# Tuning a nanobody against a molybdopterin synthase sulfur carrier subunit

The target was the molybdopterin synthase sulfur carrier subunit from Flavobacteriaceae, possibly a single domain of it.

Target sequence: MEVKLIYHGKLAELMKFATEPFHTEALTAADLSSELLKLHPELANSTFQLAQKNAIISGHDPISEGTIDIFPPFSGG

Starting nanobody (VHH) binder: QVQLQESGGGLVQAGGSLRLSCAASGNTDRFYLMGWYRQAPGKEREFVAAIDTGGTTFYADSVKGRFTISRDNAKNTVYLQMNSLKPEDTAVYYCASLVFGYWGQGTQVTVSS

Backbone model:
Amino acid sequence: MEVKLIYHGKLAELMKFATEPFHTEALTAADLSSELLKLHPELANSTFQLAQKNAIISGHDPISEGTIDIFPPFSGG
Amino acid sequence: QVQLQESGGGLVQAGGSLRLSCAASGNTDRFYLMGWYRQAPGKEREFVAAIDTGGTTFYADSVKGRFTISRDNAKNTVYLQMNSLKPEDTAVYYCASLVFGYWGQGTQVTVSS
């Protein structure tokens, strides 16, 4: 599936870019989180959380095509 | 709620080994990307190792070949086997959920020369 990753706050600075079109085989937030860490090991220098459609997603929550926002933990919400 | 409890820290001579444990309890939906960080006095916290539920591991370059992360999903426990310890490994070691930023209270590891 095709997603658009948007890195927010200090994560954009850490990544040195703010947006990333991405093809993923992941179906859940957990699988996507691991895939992101493989693709961008520098994400380990900060913890992060995922959101889609204005809701925080985690664990076995499904992901869908479209935008996925990636936040530092204190910006969730 | 997620709770993370570290154990296994202590004083060890250089070249020695320690095994850290991190028991996780509460909402297990947050346990899928777990790891260890460390912070020495006067330094920034640094990443050490992480592991996902499928067993894929990630290591900082400074510990590759010396540290091994593992997990027991049935016990919700993550381990860090630290071999060939050096004085520069001295730090408080924190267990963490890399997603959502849950942290344990830390366990002191001191490596004497």

The site spanned helical target residues (Ala30, Ser33, Ser34, Leu37, Lys38, Ala44), a stretch running from loop into strand (Thr47 to Leu50), and a loop carrying Ser58 and Gly59. Numbering is sequential along each chain, with no antibody scheme.

All structures and outcomes here were computed, and none was measured. Each trial altered the best binder so far, called the parent sequence.

## Trial 1: Positions 32, 52 and 58

Leucine went in place of Tyr32 and Asp52, and valine in place of Phe58. Tyr32 had rested on target Ala30, Ser58 and Gly59, Asp52 had hydrogen-bonded to target Ser34, and Phe58 had covered target Leu37 and Lys38.

The substitutions made predicted binding weaker. No reliable pose emerged, and the loss of the rings or the hydrogen bond could have been responsible.

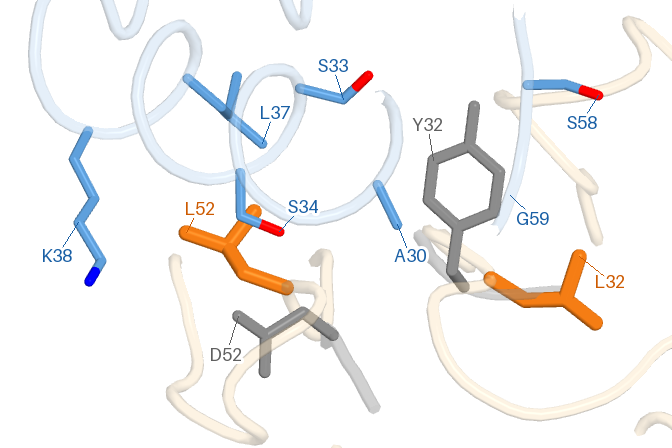
Leucines in place of Tyr32 and Asp52, overlaid on the parent pose near target Ala30, Ser34 and Ser58, with old side chains gray, new ones orange and target residues blue. Dashes in these pictures mark polar contacts in a single prediction; the discussion ignores those that don't recur across predictions.

## Trial 2: Positions 56 and 58

CDR2 received tryptophan in place of both Thr56, which had grazed target Lys38, and Phe58, which had lain against target Leu37 and Lys38.

Applied to this binder, the pair was predicted to be beneficial and was carried forward. Trp56 packed against Lys38, while Trp58 kept the old contacts and hydrogen-bonded to the Leu37 backbone. Broad indole rings probably suited lysine's long aliphatic stem, and tryptophan offers a donor that phenylalanine lacks. Binder Asp29 also reached target Gly59 and His60.

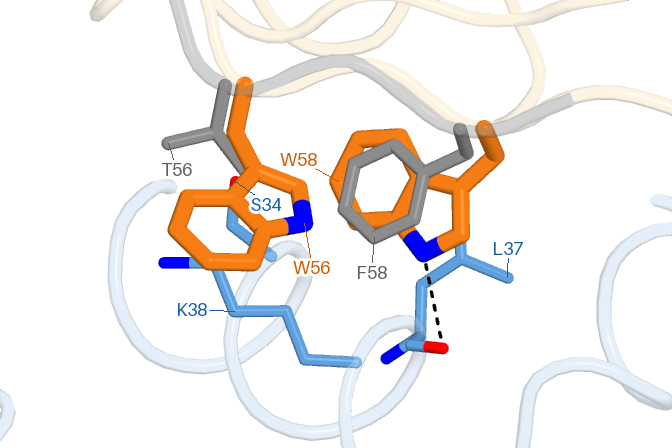
Tryptophans in place of Thr56 and Phe58, beside target Leu37 and Lys38.

## Trial 3: Positions 52 and 102

Tyrosine went in place of Asp52, the partner of target Ser34, and histidine in place of Tyr102, which had brushed target Gly77.

In terms of predicted binding, the variant was far inferior to the parent sequence and had no dependable pose. A bulky ring at a small polar contact was the likelier cause, though it was not tested alone.

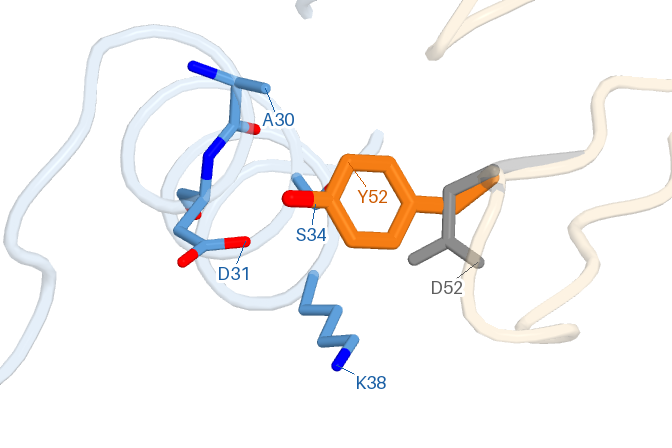
Tyrosine in place of Asp52, overlaid on the parent pose near target Ser34 and Lys38.

## Trial 4: Positions 30 and 102

This trial put asparagine in place of Arg30, which had no lasting target contact, and phenylalanine in place of Tyr102, at the edge of target Gly77.

With both in place, the binder appeared to match the parent sequence in the model, so the parent stayed. Asn30 hydrogen-bonded to target Ser58, but Phe102 made no steady contact and binder Asp29 lost its contacts. Gains and losses may have cancelled.

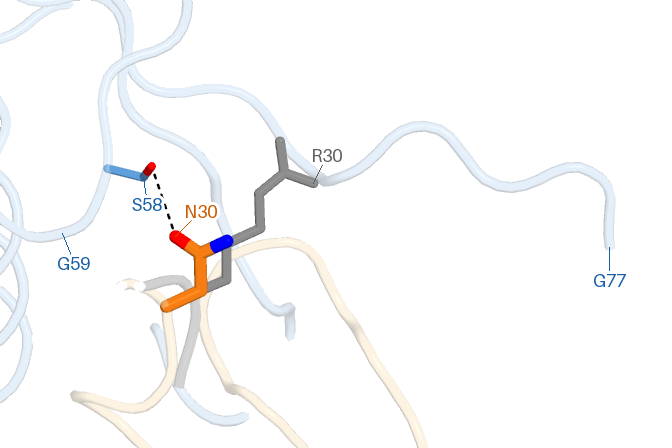
Asparagine in place of Arg30, with target Ser58 and Gly59.

## Trial 5: Positions 101 and 102

CDR3 took leucine in place of Gly101, which had lightly touched target Thr47 and Pro73, and phenylalanine in place of Tyr102, near target Gly77.

The substitutions made predicted binding much weaker, leaving no trustworthy pose. Since Phe102 had been tolerated in trial 4, suspicion fell on leucine, which may have crowded the target or restricted the loop.

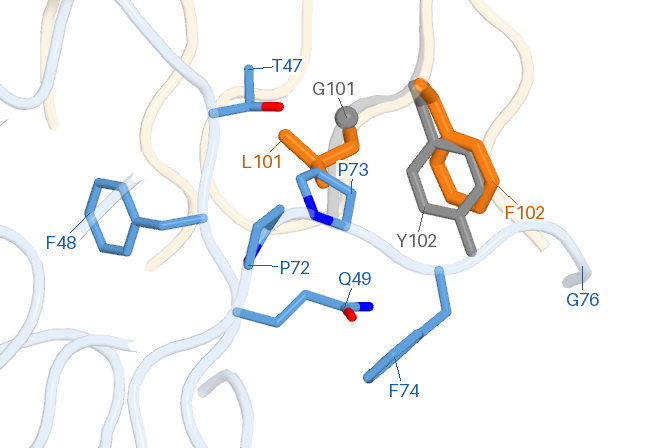
Leucine in place of Gly101 and phenylalanine in place of Tyr102, overlaid on the parent pose near target Thr47 and Pro73.

## Trial 6: Positions 30, 32 and 100

Serine went in place of Arg30, phenylalanine in place of Tyr32, and glycine in place of Phe100. Arg30 had lacked a steady partner, and Tyr32 had contacted target Ala30, Ser58 and Gly59. Phe100 had leaned on target Ile56 and Ser58 while pairing its backbone with target Phe48.

The set was predicted to benefit binding and became the parent sequence. Ser30 stayed unengaged, Phe32 added target Ser33, and binder Asp29 lost its bond to the target His60 backbone. Gly100 kept the Phe48 pairing and gained a backbone hydrogen bond to target Gln49. Glycine may have let the loop settle closer, but no substitution could be credited individually.

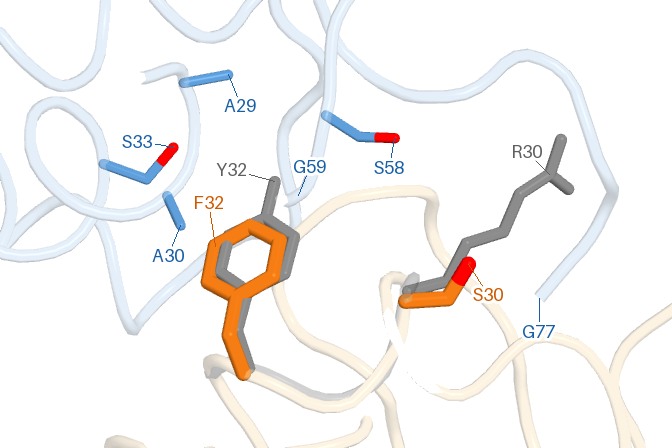
Phenylalanine in place of Tyr32 and serine in place of Arg30, with target Ala30, Ser33, Ser58 and Gly59.

## Trial 7: Position 33

The sole substitution was threonine in place of CDR1's Leu33, which had nestled against target Ser33 and Leu37.

This presumably made the binder far inferior to the parent sequence, and the model gave no convincing pose. Shorter and more polar, threonine probably could not fill leucine's hydrophobic space.

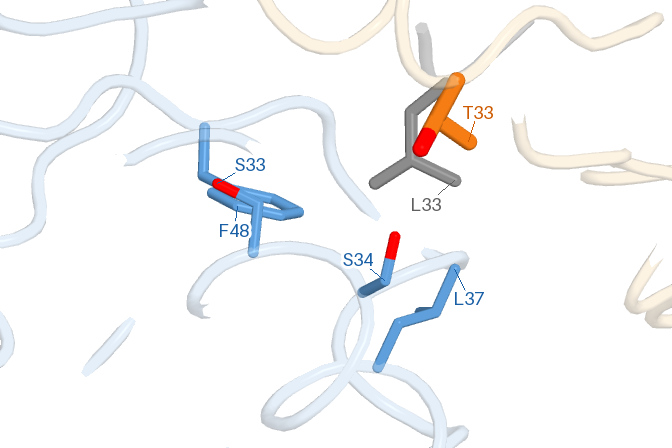
Threonine in place of Leu33, overlaid on the parent pose near target Ser33 and Leu37.

## Trial 8: Positions 97 and 98

Threonine went in place of Ser97, which had skimmed target Thr47, and isoleucine in place of Leu98, whose backbone had hydrogen-bonded to that of target Phe48.

With these in place, the binder was predicted to outbind the parent sequence, and both were kept. Thr97 still only skimmed Thr47, whereas Ile98 added packing against Phe48 to the backbone bond. Both newcomers are beta-branched and may have favored an extended, strand-like CDR3.

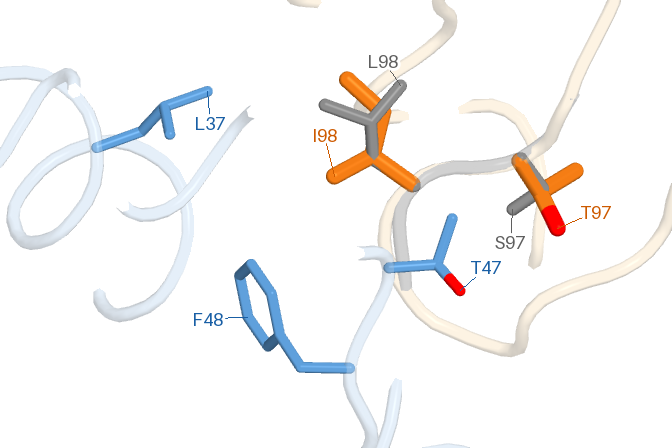
Isoleucine in place of Leu98 and threonine in place of Ser97, beside target Thr47 and Phe48.

## Trial 9: Positions 29, 32 and 100

This trial put serine in place of Asp29, leucine in place of Phe32, and alanine in place of Gly100. In the parent, Asp29 contacted target Gly59 and His60, Phe32 covered target Ala30, Ser58 and Gly59, and Gly100 bonded to target Phe48 and Gln49.

The substitutions made computed binding much weaker, with no secure pose. As in trial 1, leucine at position 32 accompanied a loss, hinting that a ring mattered there, though the other substitutions could also have contributed.

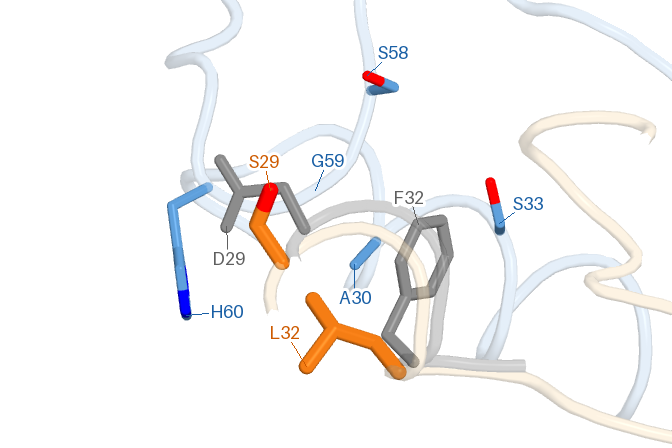
Leucine in place of Phe32 and serine in place of Asp29, with target Ala30, Ser58, Gly59 and His60.

## Trial 10: Position 31

CDR1 received threonine in place of Phe31, which had made no persistent target contact.

Applied to this binder, the substitution was predicted to be beneficial and was retained. Thr31 made no persistent contact either, so the contacts did not explain the gain.

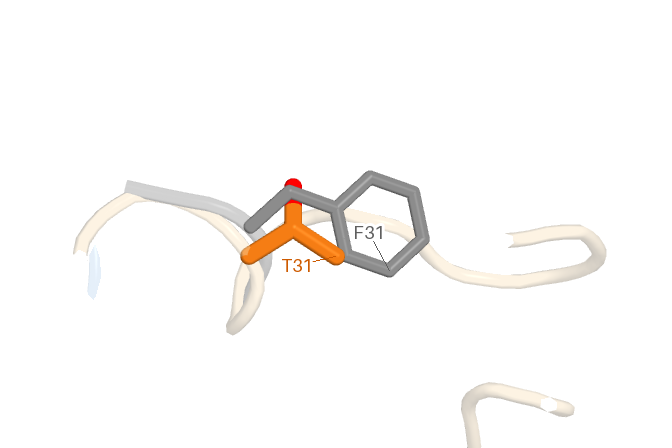
Threonine in place of Phe31, with no target residue near enough to draw.

## Trial 11: Positions 56 and 99

Phenylalanine went in place of Trp56, which had lain on target Lys38, and alanine in place of Val99, which had packed against target Phe48 and Leu50.

In terms of predicted binding, the variant was far inferior to the parent sequence. Phe56 still met Lys38, but Ala99 only grazed target Ser33, Phe48 and Ser58. Lost hydrophobic packing at position 99 seemed the likelier cause.

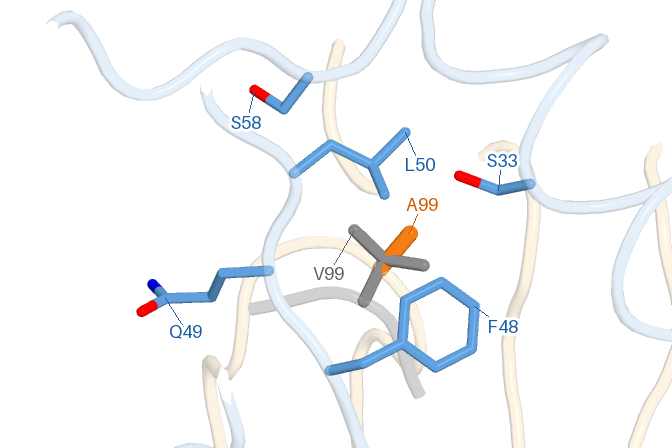
Alanine in place of Val99, near target Phe48 and Leu50.

## Trial 12: Position 30

Tyrosine went in place of Ser30, by now in slight contact with target Ser58.

With tyrosine in place, the binder was expected to roughly match the parent sequence, which stayed. Tyr30 packed against Ser58, but as in trial 4, reaching that residue brought no net gain, suggesting a peripheral contact.

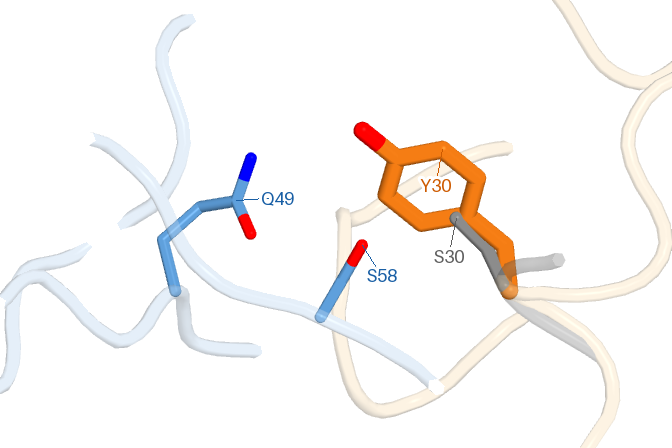
Tyrosine in place of Ser30, near target Gln49 and Ser58.

## Trial 13: Positions 29, 52 and 99

Glutamate went in place of Asp29, asparagine in place of Asp52, and glutamine in place of Val99. Asp29 had brushed target Ser58 and Gly59, Asp52 had bonded to target Ser34, and Val99 had contacted target Phe48 and Leu50.

The substitutions made predicted binding much weaker, and no credible pose remained. A polar amide in valine's hydrophobic niche was a plausible cause, as was the lost charge at position 52.

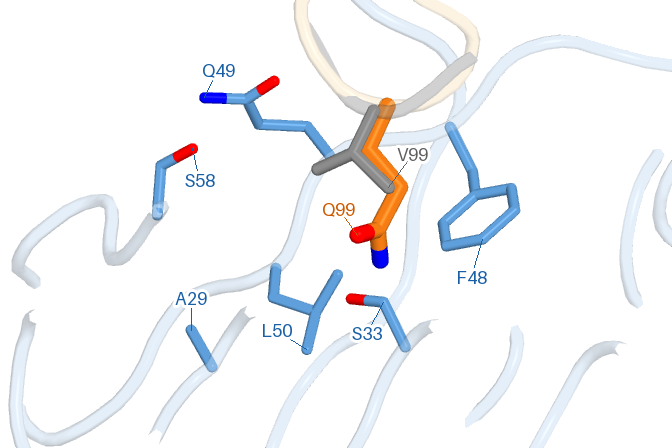
Glutamine in place of Val99, overlaid on the parent pose near target Phe48 and Leu50.

## Trial 14: Positions 29 and 33

CDR1 took phenylalanine in place of Asp29, at the fringe of target Ser58 and Gly59, and serine in place of Leu33, which had sat against target Ser33 and Leu37.

The pair was predicted to be highly detrimental, and the pose was uncertain. Given trial 7, a small polar residue at position 33 was probably enough to explain this.

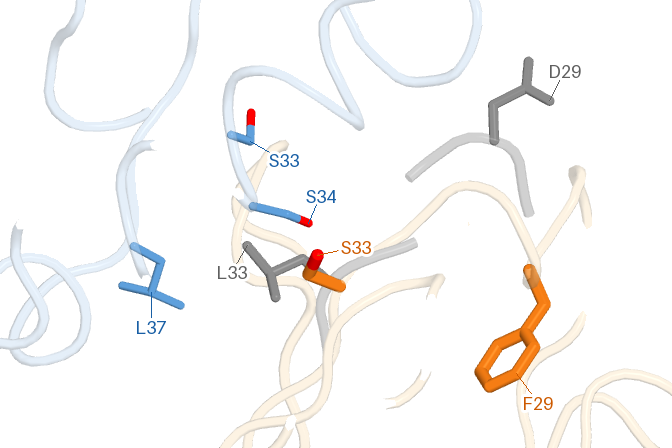
Serine in place of Leu33 and phenylalanine in place of Asp29, overlaid on the parent pose near target Ser33 and Leu37.

## Trial 15: Position 58

Phenylalanine returned in place of Trp58, which had covered target Leu37 and Lys38 and hydrogen-bonded to the Leu37 backbone.

This presumably left the binder inferior to the parent sequence in modelled binding. Phe58 touched target Pro41 instead, while binder Trp56 picked up Leu37. This lone reversal suggested that the larger ring and its hydrogen bond had contributed to the gain in trial 2.

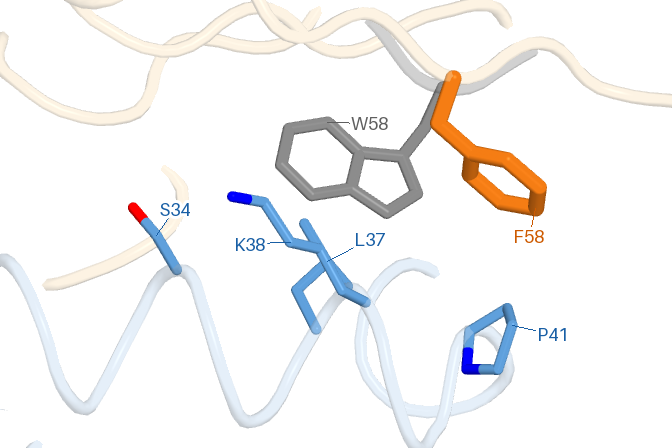
Phenylalanine in place of Trp58, with target Leu37, Lys38 and Pro41.

## Trial 16: Position 50

CDR2 received valine in place of Ala50, which had only just reached target Leu37.

With valine in place, the binder was predicted to underperform the parent sequence by a wide margin. Val50 and binder Trp56 packed against Leu37, binder Phe32 met target Ser33, and binder Asp52 formed a salt bridge with target Lys38. However, Asp52 lost its bond to target Ser34, and binder Trp58 lost both its bond and its packing with Leu37. The added bulk seemingly displaced more valuable contacts.

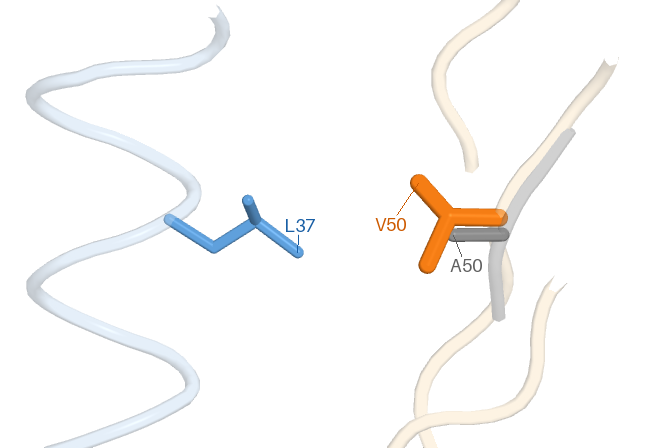
Valine in place of Ala50, beside target Leu37.

## The final design

The best design came from trial 10 and was predicted to bind far better than the start, with a confidently modelled interface. It carried Ser30, Thr31, Phe32, Trp56, Trp58, Thr97, Ile98 and Gly100 as substitutions.

Final sequence: QVQLQESGGGLVQAGGSLRLSCAASGNTDSTFLMGWYRQAPGKEREFVAAIDTGGWTWYADSVKGRFTISRDNAKNTVYLQMNSLKPEDTAVYYCATIVGGYWGQGTQVTVSS

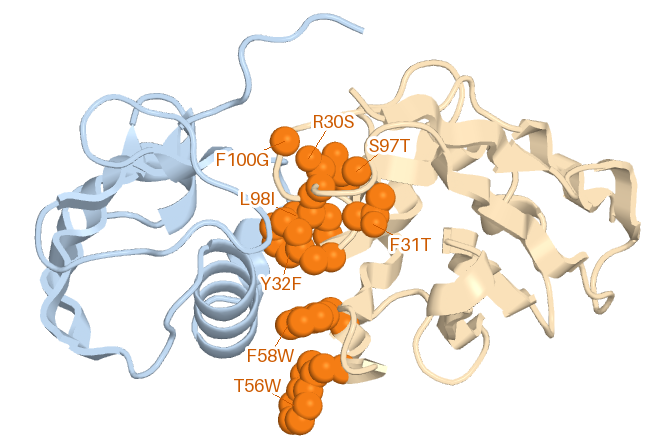
The final complex, with the target pale blue, the binder pale orange and side chains that differ from the start as orange spheres.

## What this target wants

Along the target's helical face, the predictions favored binder Leu33 against Leu37, Trp58 bonded to the Leu37 backbone, and a ring at binder position 56 over Lys38. Binder Asp52 supplied a hydrogen bond to target Ser34, and a ring at position 32 covered target Ala30, Ser58 and Gly59, although neither position was varied alone.

In CDR3, they favored backbone pairing with target Phe48 through Ile98 and Gly100, with hydrophobic Val99 against target Phe48 and Leu50. From the framework, Tyr37 and Phe47 held target Ala44 and Trp103 met target Thr47, all untested by substitution.

The predictions argued against small polar residues at binder position 33 and extra bulk at 50. Less directly, they disfavored replacing Asp52, shrinking Val99 or making it polar, and enlarging Gly101. Added contacts were no guarantee of better predicted binding, especially when they displaced existing ones.